# Substitutions in a nanobody against a Solimonas cysteine methyltransferase

The starting design was a 123-residue nanobody (VHH) that sat against a cysteine methyltransferase from Solimonas through its CDR2 and CDR3 loops.

Target sequence: MGKLQEDFEKIWATIRRVPLGRVATYGQIAAESGFVKRPRLTAQALAHVPPGMEIPWHRIINAQGKSSLPEGSRGNREQLKRLKNEGVKIVKGKIDLEVYRWRPRSLAPLLD

Starting nanobody: EVQLVESGGGLVQPGGSLTLSCAASGFISSGSSMAWYRQAPGKKRELVAGIIFDFPPKYMDSVKGRFTISRDNAKNSVYLQMNSLRAEDTAVYYCATASGFIILSIPALFDLWGQGTLVTVSS

Structure prediction before any mutation:
Amino acid sequence: MGKLQEDFEKIWATIRRVPLGRVATYGQIAAESGFVKRPRLTAQALAHVPPGMEIPWHRIINAQGKSSLPEGSRGNREQLKRLKNEGVKIVKGKIDLEVYRWRPRSLAPLLD
Amino acid sequence: EVQLVESGGGLVQPGGSLTLSCAASGFISSGSSMAWYRQAPGKKRELVAGIIFDFPPKYMDSVKGRFTISRDNAKNSVYLQMNSLRAEDTAVYYCATASGFIILSIPALFDLWGQGTLVTVSS
Repeated sequence: MGKLQEDFEKIWATIRRVPLGRVATYGQIAAESGFVKRPRLTAQALAHVPPGMEIPWHRIINAQGKSSLPEGSRGNREQLKRLKNEGVKIVKGKIDLEVYRWRPRSLAPLLD
Repeated sequence: EVQLVESGGGLVQPGGSLTLSCAASGFISSGSSMAWYRQAPGKKRELVAGIIFDFPPKYMDSVKGRFTISRDNAKNSVYLQMNSLRAEDTAVYYCATASGFIILSIPALFDLWGQGTLVTVSS
């Protein structure tokens, strides 16, 4: 359990760096955390956020620019509401990644 | 219209075992996420265990090694095997589900909750 927990902590730290009004994809978060081509690791880490941890989970979306939370679910509505409140434009459930993708300073090129 | 029904609660002695079951009465996709929460009197509802996709199950620290969550997708059911029960495990246990990805530790994100089943651990 210690190794997976350490990986999650790296992922969580990276997610915290996504600024208000920006979004990042699951694969982008993994790569920025040192886990190239591992978007499922980002999903695992998000699914397992400890109770009480403050993290901008709503800023993480899929590579198609959409929420991965099921359409119409409470989580989907909450995510889109938070993003709209941050000034992110959403058209038919889709976010324009060319406009809103987080572009951190990094030694490695961002993928997509 | 879709309902979650918990069963298997009851009175048990310390050190005993119970198996809780949660069955969905309607359509739930095979990609559903399911969790057990519990609430003791005067306390906040807390995550006990959860399953999402094929990820390893998540457990709260105090139940690791004693409780096991499992599910049967063909029956749209999730189970909680509770062993080595202690007085502090006394609570109403709730089943919750969402269709697809979720953050297990945020109860407000779940779409559907059962009515709960009482587990009392007492001498």

Numbering runs sequentially along each chain and follows no antibody scheme. In the binder's CDR2, Asp54 formed a salt bridge with target Arg40, while Ile52, Phe55 and Lys58 lay against a helical stretch of the target bearing Ala43, Gln44, Ala47 and His48. In CDR3, Phe101 covered target Ala43, Leu46, Ala47 and Leu69, and Ile103 and Ile106 met target Trp57. Binder Leu104 and Ser105 hydrogen-bonded to the target backbone at Ala47 and Val49, respectively.

All structures and effects came from computational predictions, and none was measured. Each round compared one binder substitution with the incumbent, the best design up to that point.

## 1. Glycine in place of Ser105

Applied to the starting design, glycine in place of Ser105 was predicted to strongly disfavor binding. Serine had hydrogen-bonded to the backbone of target Val49 and rested against Pro51, whereas glycine held no lasting contact. Binder Leu104 also lost its backbone bond to target Ala47. New contacts elsewhere apparently could not offset a less firmly anchored CDR3.

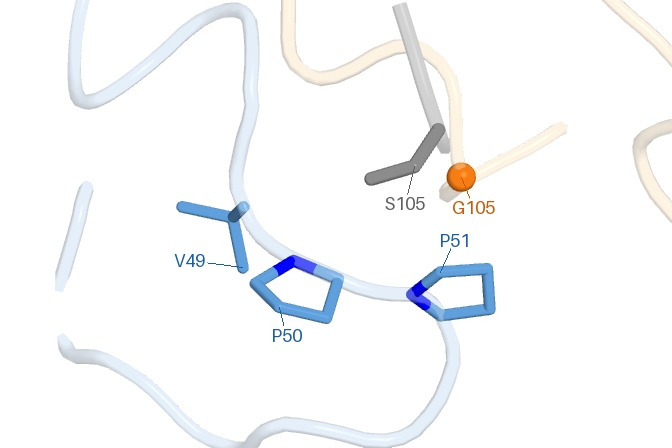
Glycine (orange) in place of binder Ser105 (gray), with target Val49, Pro50 and Pro51 in blue. Dashes in these pictures mark polar contacts in a single prediction; the text goes by what most predictions agree on, which may be fewer bonds.

## 2. Glutamine in place of Asp54

Introducing glutamine in place of Asp54 gave looser predicted binding. The salt bridge from CDR2 to target Arg40 disappeared, and the neutral amide found no stable partner. The negative charge was probably worth more than the packing gained elsewhere, at target His48 and Glu78.

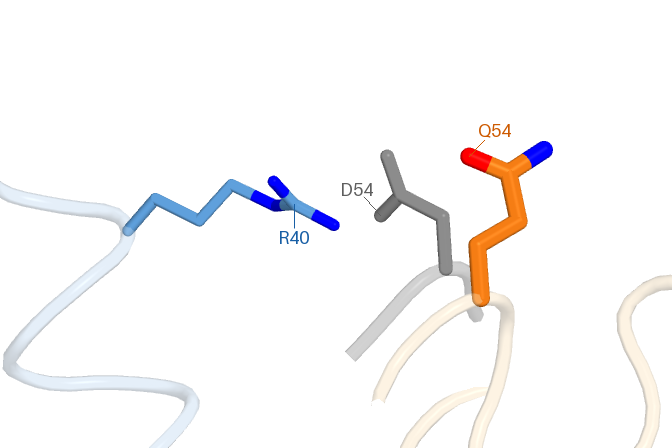
Glutamine in place of binder Asp54, shown with target Arg40.

## 3. Leucine in place of Phe55

Within the binder, leucine in place of Phe55 greatly decreased predicted affinity. The phenyl ring had lain across target Ala43 and Gln44, and without it the complex could not be modelled reliably. Because leucine is also nonpolar, hydrophobicity alone seemed insufficient here.

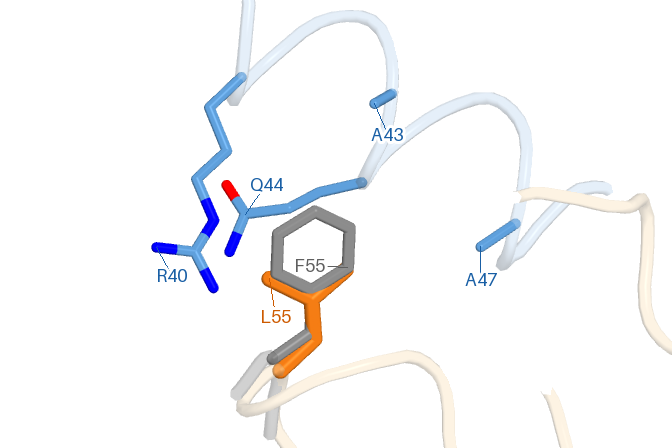
Leucine in place of binder Phe55, with target Arg40, Ala43, Gln44 and Ala47.

## 4. Threonine in place of Phe55

Applied to the incumbent, threonine in place of Phe55 was computed to strongly disfavor binding. No dependable binding arrangement emerged. A short, branched side chain presumably could not cover the helical surface that the ring had occupied at target Ala43 and Gln44.

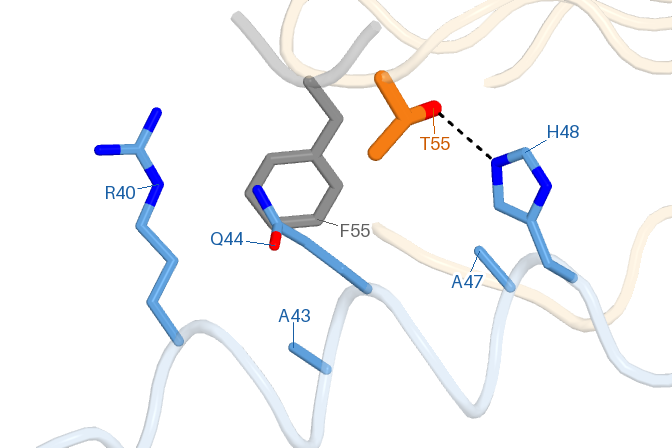
Threonine in place of binder Phe55, with target Ala43, Gln44, Ala47 and His48.

## 5. Arginine in place of Ile106

When arginine was introduced in place of Ile106, modelled binding loosened. This CDR3 position exchanged nonpolar contact with target Trp57 for a hydrogen bond to the backbone of target Met53. In this design, the new bond apparently did not repay the lost packing.

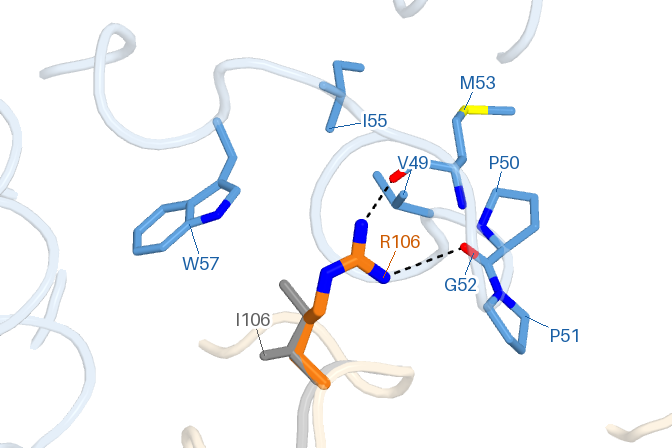
Arginine in place of binder Ile106, with target Pro51, Met53, Ile55 and Trp57.

## 6. Asparagine in place of Phe55

Asparagine in place of Phe55 sharply lowered the binder's expected affinity. The nanobody's placement was again uncertain, leaving no new contacts to interpret. Together with leucine and threonine, this small polar residue suggested that target Ala43 and Gln44 were best matched by a broad aromatic face.

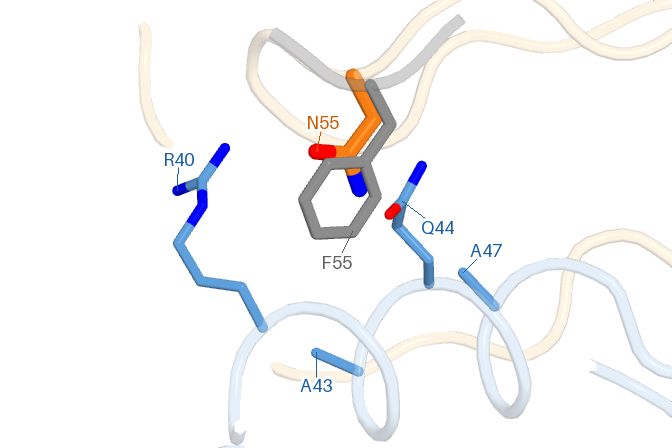
Asparagine in place of binder Phe55, overlaid on the earlier design's pose beside target Arg40, Ala43, Gln44 and Ala47.

## 7. Valine in place of Ala108

On the incumbent, valine in place of Ala108 was predicted to heavily disfavor binding. Both residues only grazed target Arg74 from CDR3, and binder Pro56 and Lys58 gained hydrogen bonds to target His48. The contacts did not explain the loss.

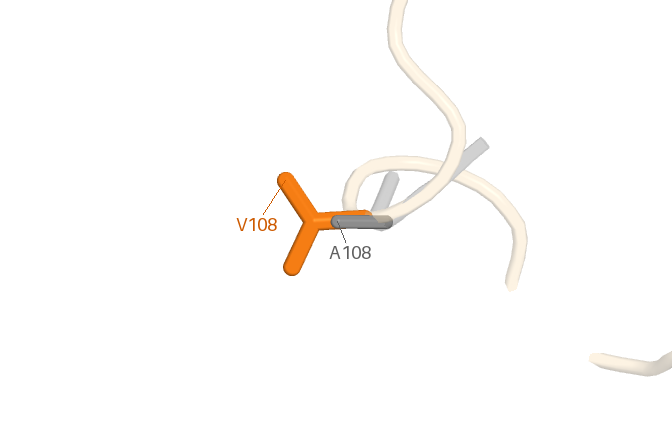
Valine in place of binder Ala108, with no target residue near enough to be drawn.

## 8. Proline in place of Ser99

Introducing proline in place of Ser99 gave tighter predicted binding, and the variant became the incumbent. Serine had only brushed target Pro70, whereas proline settled against both Pro70 and Ser73. Its ring may have supplied nonpolar surface while stiffening CDR3 beside this target loop.

Other contacts shifted too. Binder Leu109 and Asp111 gained packing against target Glu78 and Arg74, respectively, and the backbone of binder Pro56 bonded to target His48. Binder Ile52 parted from target Ala47, as did binder Phe101 from target Leu69.

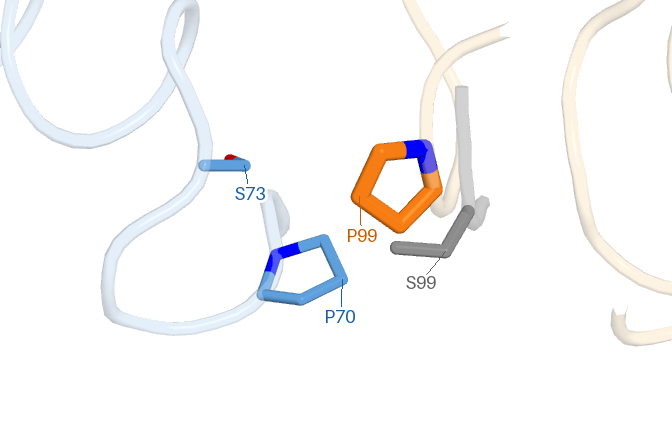
Proline in place of binder Ser99, with target Pro70 and Ser73.

## 9. Proline in place of Phe101

Within the binder, proline in place of Phe101 increased predicted affinity and was carried forward alongside Pro99. In the incumbent, phenylalanine had leaned on target Tyr26 and Ala43, while proline met target Leu69 instead. Since a smaller residue fared better, the shape of CDR3 may have mattered more here than side-chain bulk.

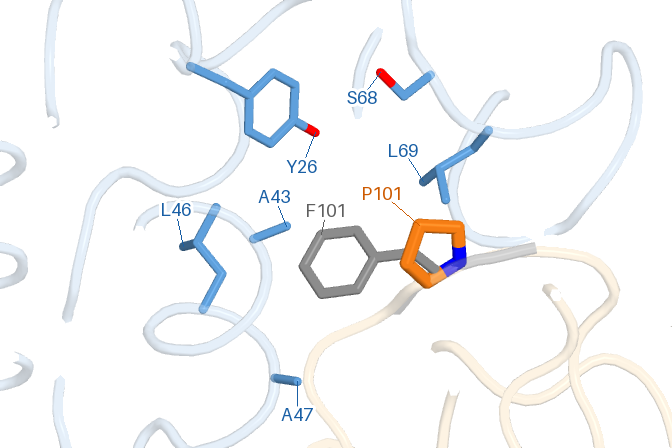
Proline in place of binder Phe101, with target Tyr26, Ala43 and Leu69 among the residues shown.

## 10. Arginine in place of Ile106

Applied to the incumbent carrying both new prolines, arginine in place of Ile106 was predicted to be roughly binding-neutral and was not retained. Arginine again bonded to the backbone of target Met53, while binder Ile103 lost contact with target Leu46. Ile106 had by now only skimmed target Trp57, so there was perhaps less to lose than in round 5.

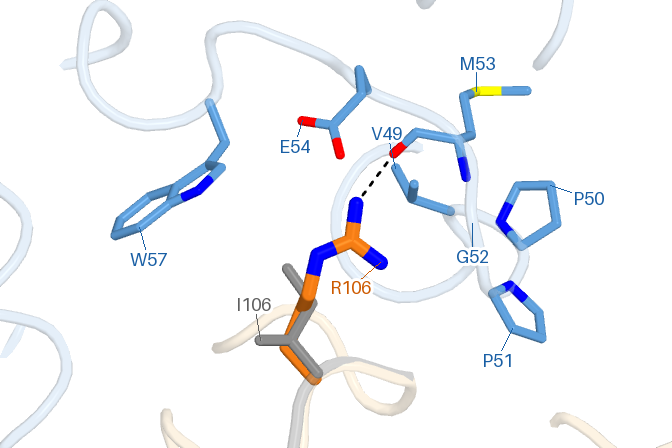
Arginine in place of binder Ile106, with target Pro51, Met53, Glu54 and Trp57.

## 11. Tryptophan in place of Ile102

With tryptophan introduced in place of Ile102, computed binding became far looser. Both side chains contacted target Leu69, but binder Pro101 lost its own contact with that residue, and binder Ile103 separated from target Val49. The bulky indole probably displaced its CDR3 neighbors.

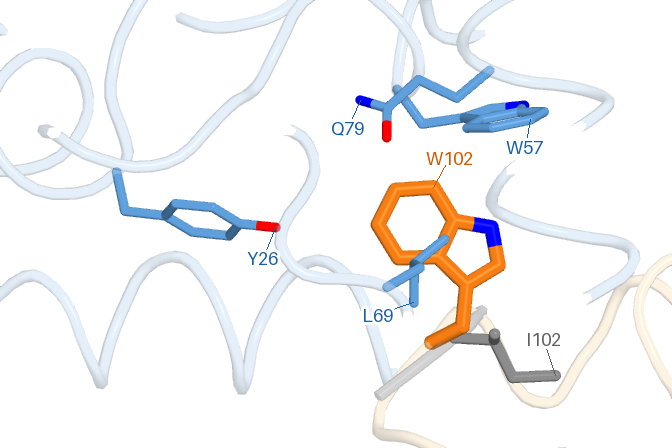
Tryptophan in place of binder Ile102, with target Tyr26, Trp57, Leu69 and Gln79.

## 12. Asparagine in place of Asp111

In the binder's CDR3, asparagine in place of Asp111 decreased predicted affinity. The amide kept the packing against target Arg74 and the hydrogen bond to its backbone, but no longer met target Ser73. As the two side chains are similar in size, removing a negative charge near the arginine may also have contributed.

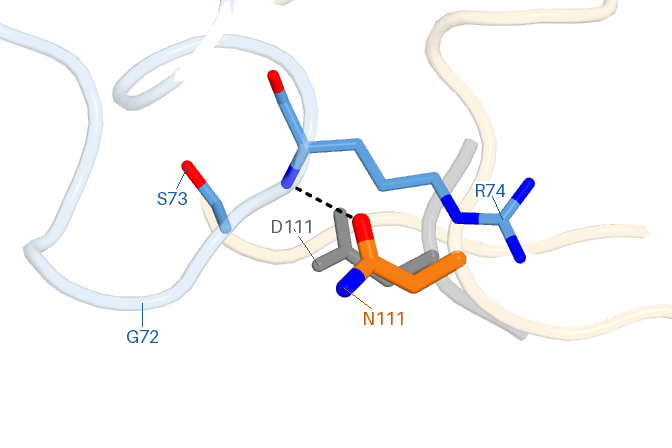
Asparagine in place of binder Asp111, with target Gly72, Ser73 and Arg74.

## 13. Phenylalanine in place of Leu109

Applied to the incumbent, phenylalanine in place of Leu109 was expected to strongly disfavor binding. The ring preserved leucine's contacts with target Trp57 and Glu78 and added Gly75. However, binder Pro101 and Ile103 came away from target Leu69 and Leu46, respectively, suggesting that the extra bulk unseated another part of CDR3.

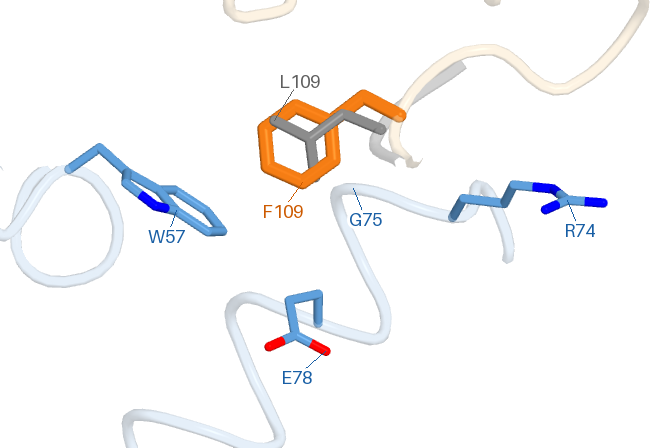
Phenylalanine in place of binder Leu109, with target Trp57, Arg74, Gly75 and Glu78.

## 14. Tryptophan in place of Ser105

Introducing tryptophan in place of Ser105 gave much looser predicted binding. The position still bonded to the backbone of target Val49 and now touched Pro50 as well as Pro51. Yet binder Leu104 lost its backbone bond to target Ala47, and binder Pro101 and Ile103 lost their packing against target Leu69 and Leu46. Glycine had broken the same backbone bond, so serine's small polar side chain appeared to help keep this segment aligned.

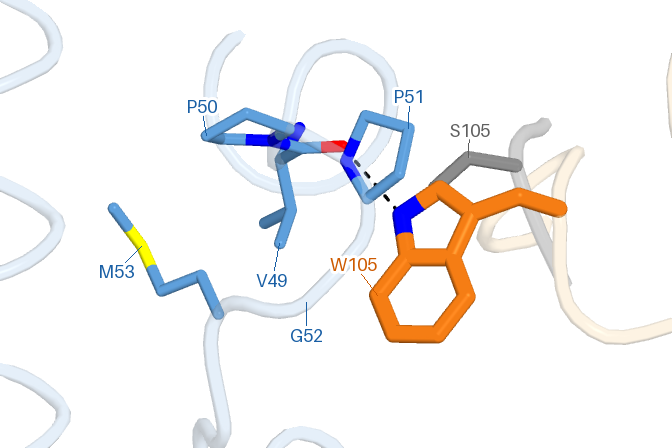
Tryptophan in place of binder Ser105, with the target loop from Val49 to Met53.

## 15. Leucine in place of Pro99

Leucine in place of Pro99 reduced the binder's modelled affinity. Both residues lay against target Pro70 and Ser73, so the contacts did not account for the difference. Proline's advantage over both serine and leucine pointed to a possible benefit from its restricted backbone.

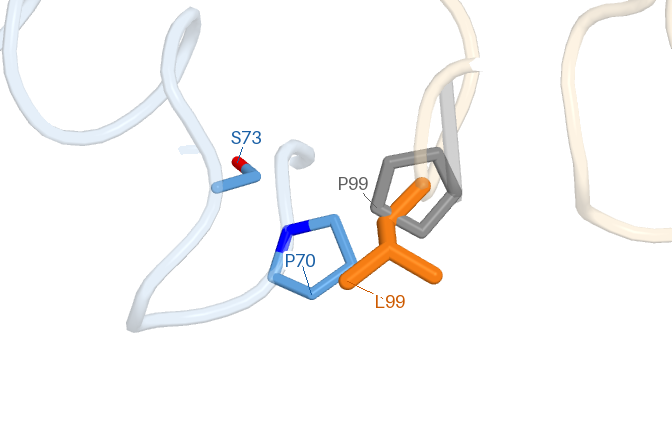
Leucine in place of binder Pro99, with target Pro70 and Ser73.

## 16. Isoleucine in place of Pro56

On the incumbent, isoleucine in place of Pro56 was predicted to favor binding, and it was kept with Pro99 and Pro101. This CDR2 position retained its backbone hydrogen bond to target His48, added one to Gln44 and reached Leu4 with its side chain. Unlike proline, isoleucine has a backbone NH to donate, so the gain plausibly combined better hydrogen bonding with new hydrophobic contact.

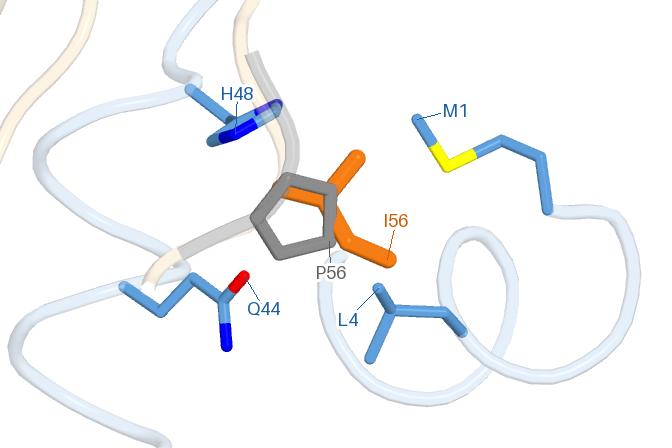
Isoleucine in place of binder Pro56, with target Met1, Leu4, Gln44 and His48.

## 17. Tyrosine in place of Lys58

When tyrosine was introduced in place of Lys58, predicted binding held about steady, and the incumbent stood. Each side chain rested against target His48. This CDR2 contact seemed to be served about equally by lysine's long chain or an aromatic ring, with no evident need for positive charge.

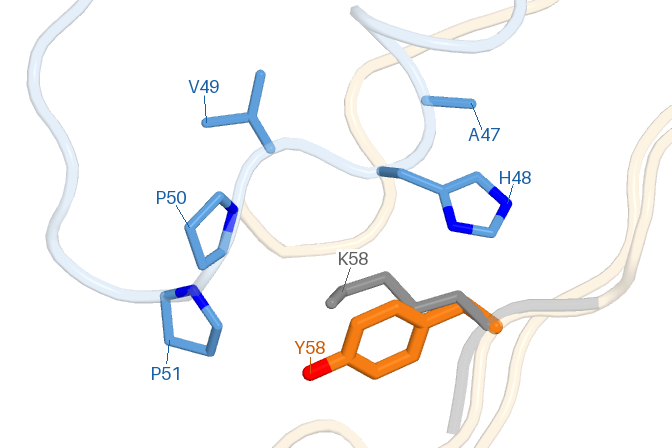
Tyrosine in place of binder Lys58, with target residues Ala47 to Pro51.

## 18. Arginine in place of Ile106

Within the binder that now carried Ile56, arginine in place of Ile106 greatly decreased predicted affinity. Ile106 had made only marginal contact with target Trp57, yet the variant could not be positioned reliably. That contact did not explain so large a loss. The effect of arginine apparently depended on the surrounding design, although it brought no gain in any background tested.

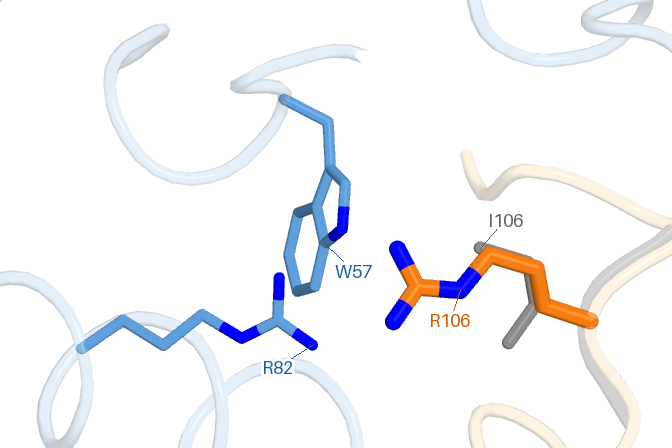
Arginine in place of binder Ile106, overlaid on the earlier design's pose with target Trp57 and Arg82.

## 19. Valine in place of Pro101

Applied to the incumbent, valine in place of Pro101 was computed to strongly disfavor binding. Proline had sat against target Leu69, whereas the valine variant yielded no trustworthy model of the complex. Valine is similarly small and nonpolar, so proline's advantage over phenylalanine probably involved its backbone geometry as well as any effect of size.

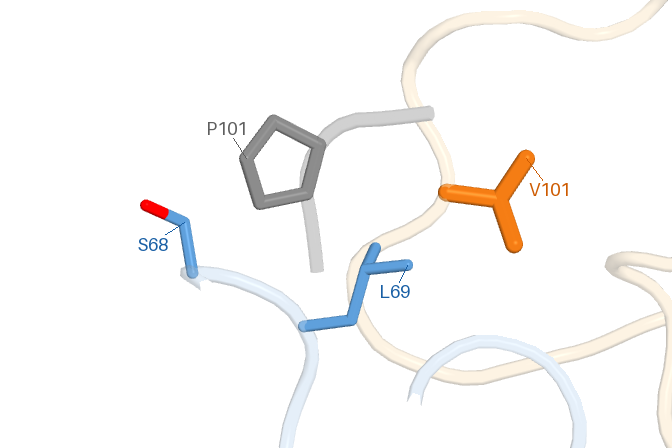
Valine in place of binder Pro101, with target Ser68 and Leu69.

## The final design

The best design combined isoleucine in place of Pro56, proline in place of Ser99 and proline in place of Phe101. It was predicted to bind far better than the starting nanobody, and its interface was modelled with confidence.

Final nanobody: EVQLVESGGGLVQPGGSLTLSCAASGFISSGSSMAWYRQAPGKKRELVAGIIFDFIPKYMDSVKGRFTISRDNAKNSVYLQMNSLRAEDTAVYYCATAPGPIILSIPALFDLWGQGTLVTVSS

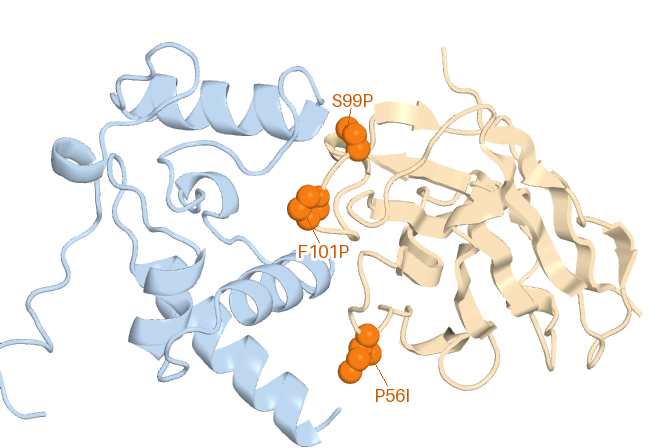
The whole final complex, with the target in pale blue, the binder in pale orange and the side chains that differ from the start as orange spheres.

## What the predictions favored against this target

In CDR2, the predictions favored an acidic residue at position 54 facing target Arg40 and a phenyl ring at 55 over target Ala43 and Gln44. At 56 they preferred isoleucine, which reached target Leu4 while its backbone bonded to Gln44 and His48. Binder position 58 accepted either lysine or tyrosine.

In CDR3, they favored prolines at 99 and 101 against the target loop bearing Leu69, Pro70 and Ser73. The binder's aliphatic Ile102, Ile103 and Leu109 together covered target Leu46, Val49, Trp57 and Leu69. Hydrogen bonds tied the binder's Leu104 backbone and small, polar Ser105 to target Ala47 and Val49. The binder's Phe110 backbone and Asp111 engaged target Arg74, with the acid preferred to its amide.

The predictions argued against neutralizing binder Asp54 or Asp111, giving up the ring of Phe55, or replacing Pro99 or Pro101. They also disfavored glycine at binder position 105 and valine at 108, and arginine at 106 was neutral at best. Large aromatic residues at 102, 105 and 109 were costly: each kept or extended its own contacts while other parts of CDR3 lost theirs.